Designing a minibinder against CheW

The target was CheW, a coupling protein of bacterial chemotaxis: MLFILFQLGQDRYALDASNLVEILPLAQVKALPHAPVGIAGIIDYHGVTLPVIDLSDLALGHPSVARISTRILIAEIATGRRFALIAERANRLLQRDATDFVEPEVTVEAAPYLGPITRDDSGIVQWITPQKLFSNAVCDALYQQAREAA

The starting design was an 83-residue minibinder: MKTLRVLLSLENKDDYKRLIVRFKFEGETYEIEGILFKDSKTGKPKVLFIASNSKSAKARAIIDRQINSKKDIEVEIEELEED

This is the structural model for those sequences.
């Protein structure tokens, strides 16, 4: 399996490349008034308005730093349903089998998107599942709000 | 020269390839970086495109339009070396 690596603070995380549609450079995001924590706003992706999740804001409570390595990852979370993810240092790849990951001893209830862990030469990498970033109800509300703000 | 549909039909078992896809469309030359790998959901080849600017973003949009219309795009492929 191919993974895109990124960072939240000093810690490294992985997204399954099979869930990604495209990698884009960081771009201006239209803010949404009263958006949930971690929602940076909306973008236009090929004529379709998508909600934008800032993964550093969601996980750490502060916006992603705007580096050249900070990218937008277009993720498909369900058939016909996509998010744009802002991810820091999203410029490296990892190839692993699913069996190379092990479940962590401690789970974090507030972060259900955190999955099993593996290691490389630089240390621990944790698999993130974008399908678990928000509940179905929150996702439905985000897409309705995104369409209305377009 | 290959078609983009032939590239997407190539068998990719356990490795990935970084590549540049080049093509002409309506008199303009386009290029975009991509990663060819085995899709873990389907077991079939997939290209994850990496747009670096507005022109490569347009290249991606053209590719999507042609694939969705089941049209071929004649492309030039450059494989990138891994470090």

The site on CheW centred on the strand from V21 to P25, with its exposed backbone and acidic E22. Nonpolar L2, I4, A17, L20 and L93 offered packing surface, while D16, S18, N19, H46 and Q95 supplied polar groups. All structures and binding effects described here came from computation rather than measurement. Each variant was made from the running best, and mutated positions always belong to the binder.

The first variant combined F to I at position 37 with S to E at position 40. Strand residue F37 had packed against target L2, A17 and S18, while loop residue S40 had touched target M1 and hydrogen-bonded to D16 and S18. Predicted engagement with the target faded sharply. No reliable binding pose emerged. Lost aromatic packing or a new negative charge near target D16 could have been responsible.

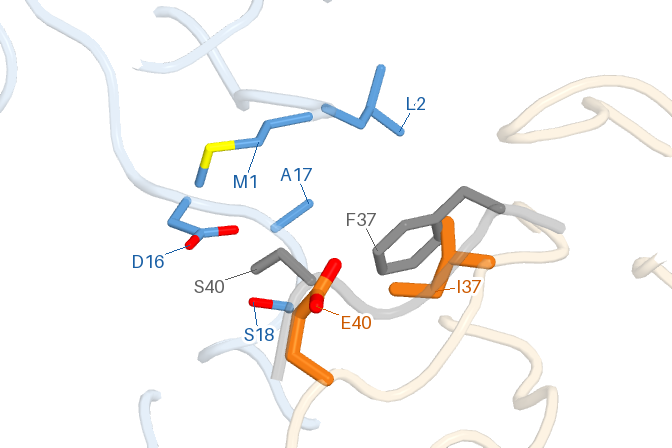
F to I at position 37 and S to E at position 40 near target L2, D16 and S18, with old side chains gray, new ones orange and target residues blue. Here and below, any dashes link polar atoms that lie close in one sampled model; some don't hold up in repeat predictions, and the text doesn't count them.

Next came D to E at loop position 15 and A to I at position 57, in the second helix. The old residues had only grazed target Q95 and H46, respectively. Relative to the running best, the pair was predicted to favor complex formation, and it was carried forward. E15 still only grazed target Q95, but I57 rested on target P25. That added nonpolar contact was the plausible reason, although neither mutation was tested alone.

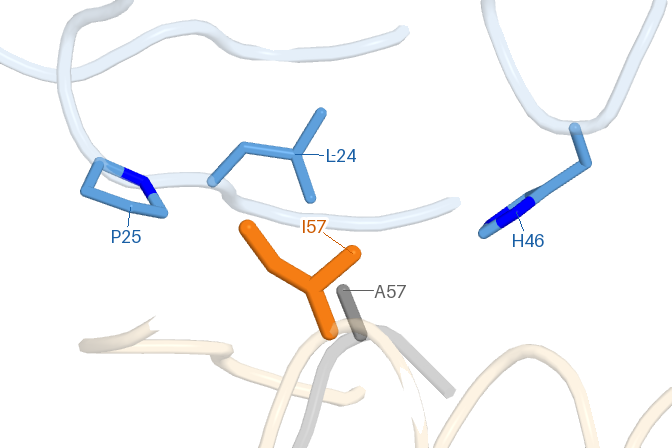
A to I at position 57, with target L24, P25 and H46.

L to R at position 48 was paired with A to L at position 61. L48, in the third strand, had nestled among target I4, L20, E22 and I23, whereas A61 had just brushed target H46. Modelled affinity fell steeply, and the binder could not be placed with confidence. Forcing a charge into a largely nonpolar patch was the likelier cause.

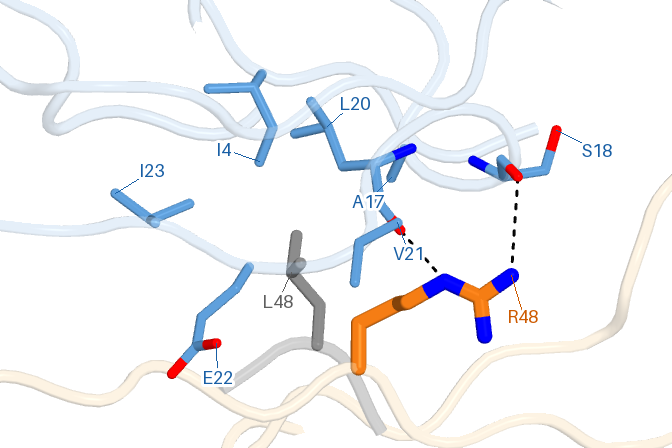
L to R at position 48, with target I4, L20, E22 and I23.

In the second helix, I to Y at position 57 accompanied R to Q at position 60. I57 had lain against target P25, and R60 had packed and formed a salt bridge with target E22. The predicted call was little change in binding, so the running best stayed. Y57 contacted target L24, Y45 and H46, hydrogen-bonding to the last, and Q60 touched target E22 and hydrogen-bonded to Y45 and H46. The new interactions may simply have offset those given up.

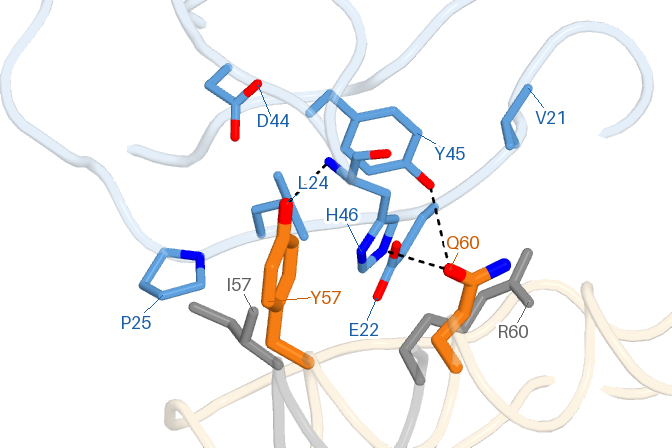
I to Y at position 57 and R to Q at position 60, with target E22, P25, Y45 and H46.

Another variant carried D to L at position 14 and E to D at position 15. In this loop, D14 had made a backbone hydrogen bond to target Q95, which E15 scarcely reached. Engagement was expected to remain steady, and the pair was not kept. L14 had no lasting contact, while D15 packed against and hydrogen-bonded to target Q95, apparently standing in for its neighbor.

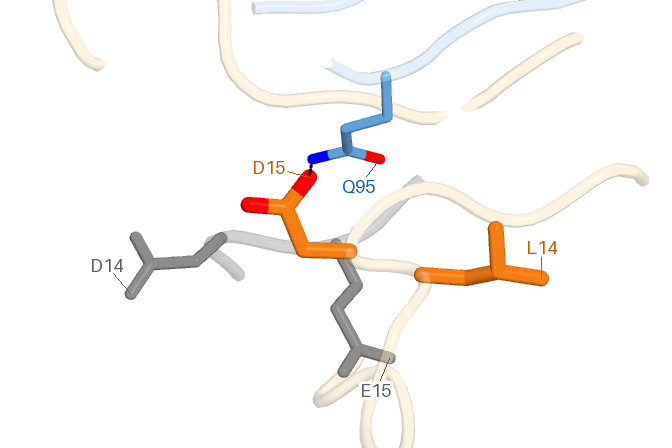
D to L at position 14 and E to D at position 15, with target Q95.

R to M at position 18 was then combined with F to I at position 37. R18, in the first strand, had leaned on target L93, and F37 had covered target L2, A17 and S18. The prediction disfavored complex formation relative to the running best. M18 hardly reached target L93, I37 retained only target A17, and the hydrogen bonds from binder D14 and D39 disappeared. Both variants containing I37 fared poorly, suggesting that a shorter, branched side chain could not replace the broad ring, though each had a second mutation.

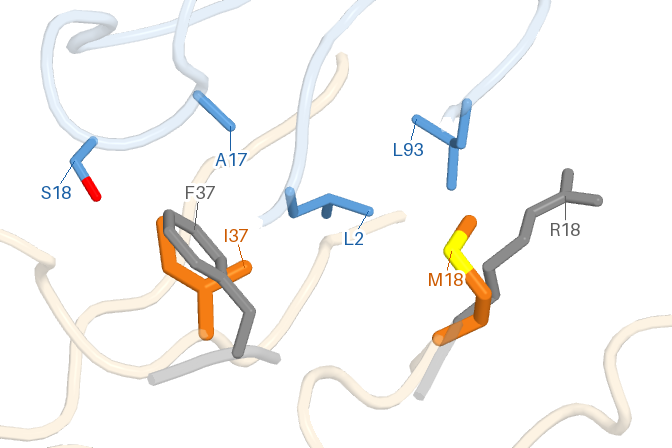
R to M at position 18 and F to I at position 37, with target L2, A17, S18 and L93.

Two aromatic residues entered with L to F at position 48 and R to Y at position 60. L48 had filled the patch around target I4 and I23, and R60 had paired with target E22. Per the model, affinity probably dropped. F48 kept leucine's partners, and Y60 hydrogen-bonded to target E22 and the I23 backbone while packing against L24 and P25. Elsewhere, binder D14, F37 and S40 lost contacts, and binder D64 approached the like-charged target E22. The rings may have shifted the binder's seating.

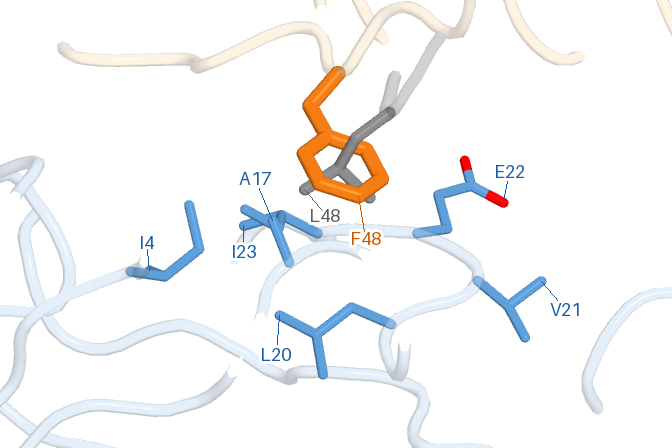
L to F at position 48, with target I4, L20, E22 and I23.

L to D at position 48 came with S to K at loop position 52. The leucine had contacted target I4, L20, E22 and I23, while the serine had only skimmed target P25. Predicted binding was greatly reduced, and no dependable pose was found. Burying a carboxylate costs it its surrounding water, so this result, like the one with arginine, suggested that position 48 needed to be nonpolar.

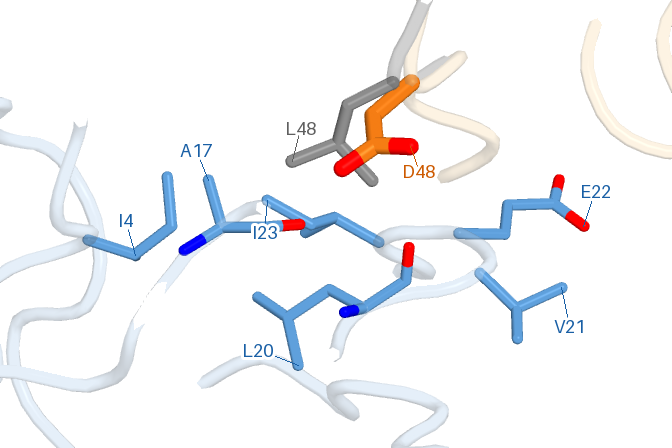
L to D at position 48, laid onto the earlier design's pose, with target I4, L20, E22 and I23.

The next pair was F to N at position 49 and R to K at position 60. F49 had shared a backbone hydrogen bond with target I23, and R60 a salt bridge with target E22. Engagement likely faded, according to the model. N49 preserved the backbone bond, and K60 touched target E22 without the bridge. Since the glutamine variant had tolerated losing that bridge, asparagine's poorer suitability for a strand may have mattered, but the contacts did not settle it.

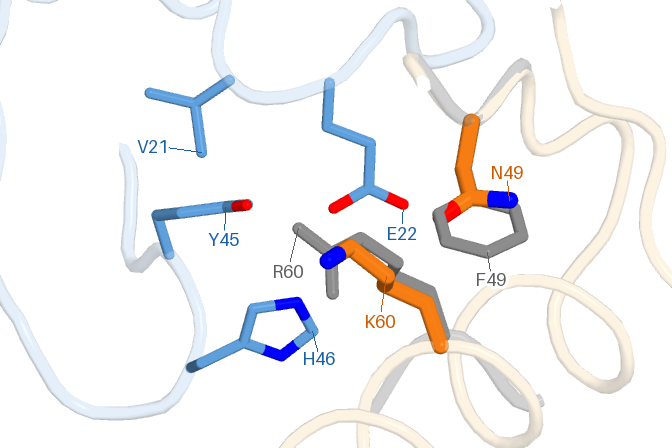
F to N at position 49 and R to K at position 60, with target V21, E22, Y45 and H46.

I to K at position 57 and R to E at position 60 replaced the residues that had met target P25 and E22. Complex formation seemed unaffected in the prediction, and the running best stood. K57 still lay on target P25, presumably through its hydrocarbon stem. E60 sat near the like charge of target E22 but hydrogen-bonded to target H46. Tolerance of this charge reversal argued that the salt bridge was dispensable.

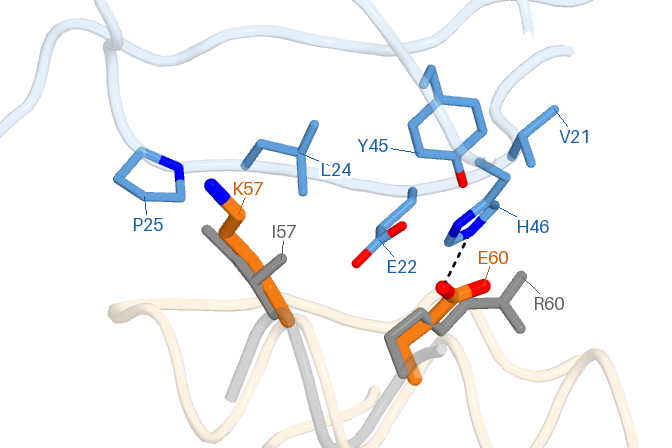
I to K at position 57 and R to E at position 60, with target E22, P25 and H46.

E to K at position 15 was tried with I to V at position 35. E15 had lightly touched target Q95, and I35, in the second strand, had packed against target L93. Modelled affinity hardly moved, and neither mutation was retained. K15 stayed at the fringe, and V35 reached target L2 as well as L93. A smaller branched nonpolar residue apparently did the same job.

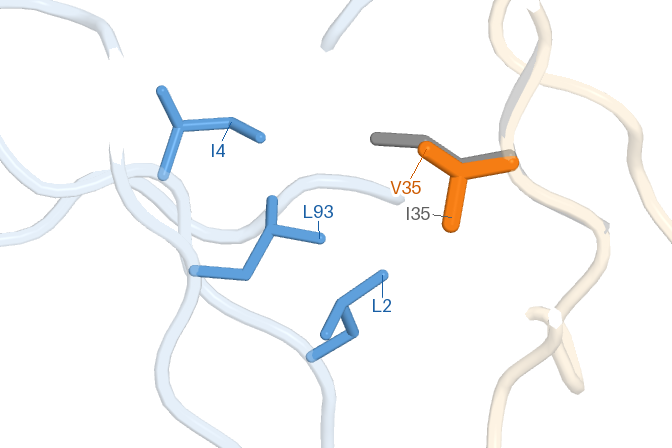
I to V at position 35, with target L2, I4 and L93.

E to K at position 15, beside target Q95, appeared again with K to P at position 46. K46, in the third strand, had hydrogen-bonded to the backbone of target S18 and L20. The predicted call was a large loss of binding, with no trustworthy pose. Because K15 had just been tolerated, suspicion fell on proline, which cannot donate those hydrogen bonds and tends to disrupt strands.

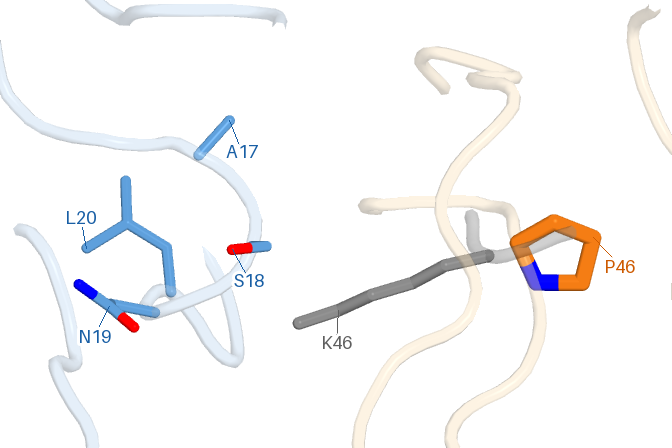
K to P at position 46, with target A17, S18, N19 and L20.

Two amides were introduced by E to Q at position 15 and R to N at position 60. E15 had grazed target Q95, and R60 had bridged to target E22. Computed engagement remained about steady, leaving the running best in place. Q15 was still peripheral, and N60 packed against and hydrogen-bonded to target E22. Neither position seemed to require a charge.

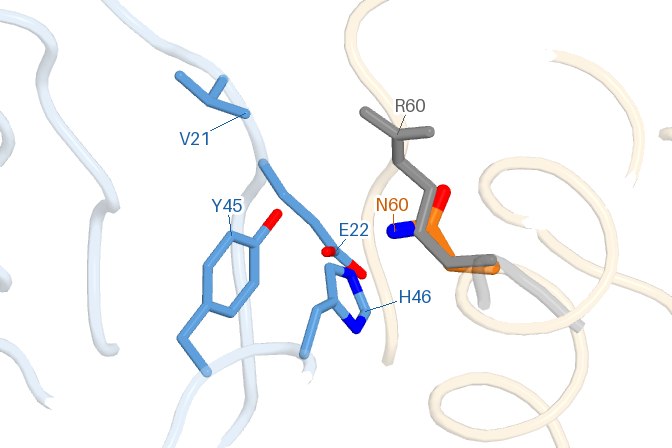
R to N at position 60, with target V21, E22, Y45 and H46.

In the loop after the third strand, I to Y at position 50 joined S to T at position 52. I50 had rested against target I23, and S52 had been in faint contact with target P25. The pair was predicted to strongly disfavor complex formation. Both new residues kept the same partners, so the contacts did not explain the loss. A poor fit for the bulky, partly polar tyrosine was one possibility.

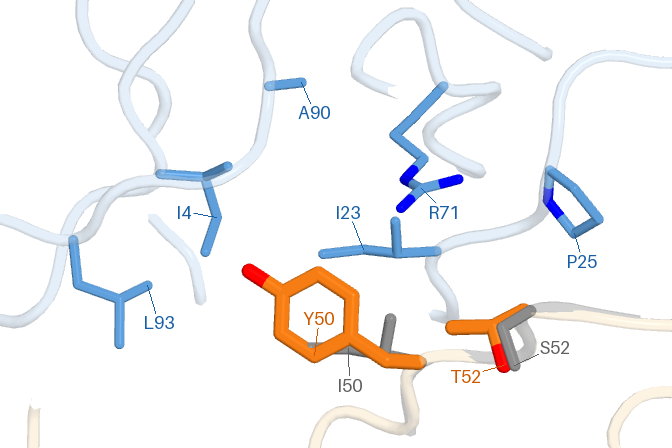
I to Y at position 50 and S to T at position 52, with target I4, I23, P25 and R71.

V to I at position 47 was combined with R to A at position 60. Strand residue V47 had made no steady target contact, while R60 had held its salt bridge to target E22. Per the model, the pair probably boosted affinity, and it became the running best. I47 still lacked a target partner, and A60 only brushed target E22 and H46. However, binder L48 gained target V21, and binder A61 and D64 settled against target H46. Removing the long arginine may have let the helix sit closer, or I47 may have improved the binder's internal packing.

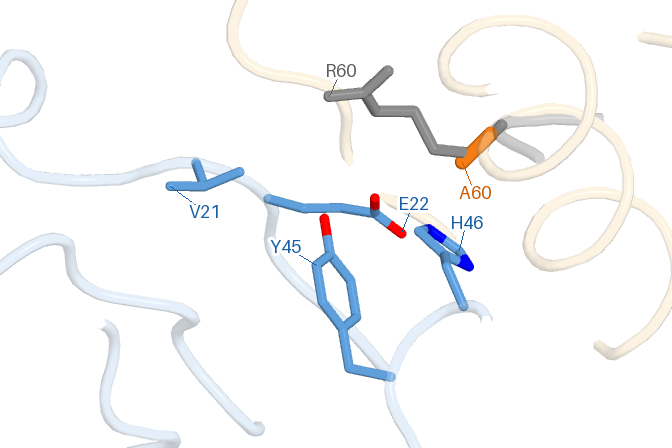
R to A at position 60, with target V21, E22, Y45 and H46.

On that background came Y to P at position 16 and A to H at position 60. Loop residue Y16 had spanned target L2, L93 and Q95, and A60 had lightly met target E22 and H46. The prediction was reduced binding. P16 lost target L93, and although H60 hydrogen-bonded to target E22 and touched H46, binder D64 lost its contact there. Proline may have constrained the loop, or histidine may have disturbed the helix's fit.

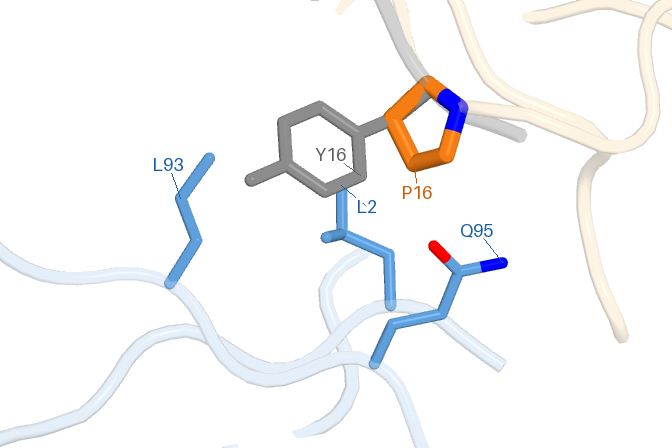
Y to P at position 16, with target L2, L93 and Q95.

S to D at position 52 accompanied D to E at position 64. S52 had skimmed target P25, and helix residue D64 had packed against target H46. Engagement was predicted to hold steady, and the variant was set aside. D52 remained marginal, while E64 traded target H46 for a salt bridge with target R82, seemingly an even exchange.

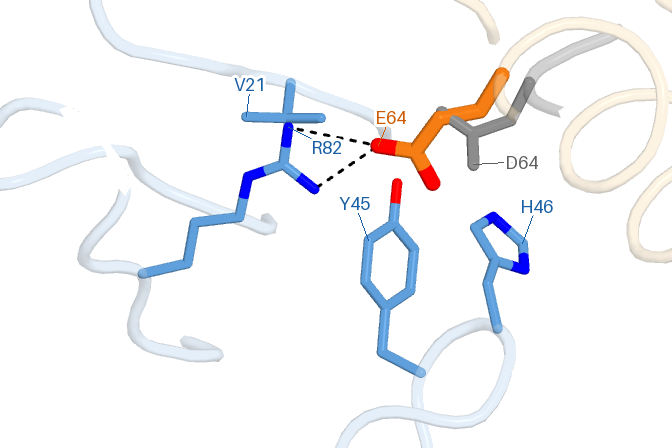
D to E at position 64, with target Y45, H46 and R82.

Y to R at position 16 was paired with K to N at position 38. Y16 had covered target L2, L93 and Q95, whereas strand residue K38 had scarcely met target S18. Relative to the running best, modelled complex formation seemed unaffected, and the pair was not adopted. R16 kept only target L93, N38 had no stable contact, and binder D14 lost its backbone bond to target Q95. This edge of the interface appeared able to spare some contacts.

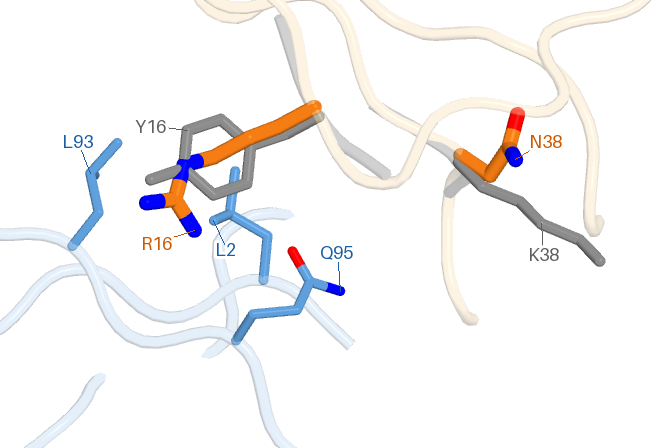
Y to R at position 16 and K to N at position 38, with target L2, L93 and Q95.

The best design overall carried D to E at position 15, V to I at position 47, A to I at position 57 and R to A at position 60. It was predicted to bind better than the start, with a confidently modelled interface.

Its sequence was: MKTLRVLLSLENKDEYKRLIVRFKFEGETYEIEGILFKDSKTGKPKILFIASNSKSIKAAAIIDRQINSKKDIEVEIEELEED

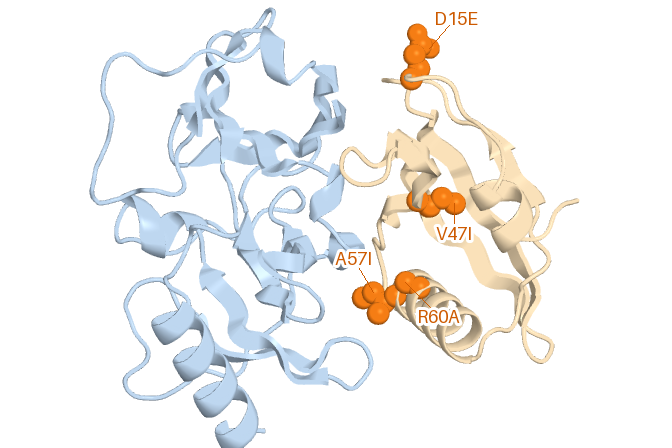
The final complex, with the target pale blue, the binder pale orange and side chains that differ from the start as orange spheres.

The predictions favored a binder that paired its backbone at positions 49 and 51 with target I23 and surrounded that pairing with well-fitted nonpolar side chains: leucine at 48, isoleucine at 50 and phenylalanine at 37, with either isoleucine or valine at 35. Binder D39, S40 and K46 supplied hydrogen bonds around target S18. On the helix, the favored design had a side chain at 57 long enough to reach target P25 and a small one at 60, where a salt bridge appeared unnecessary. Binder position 15 accepted either charge.

The predictions argued against charge or a ring at binder position 48, proline at 16 or 46, isoleucine at 37, glutamate at 40, asparagine at 49 and tyrosine at 50. Each warning was an inference from paired mutations. Overall, they favored preserving the strand pairing and its nonpolar surroundings while adjusting the fit of the neighboring helix.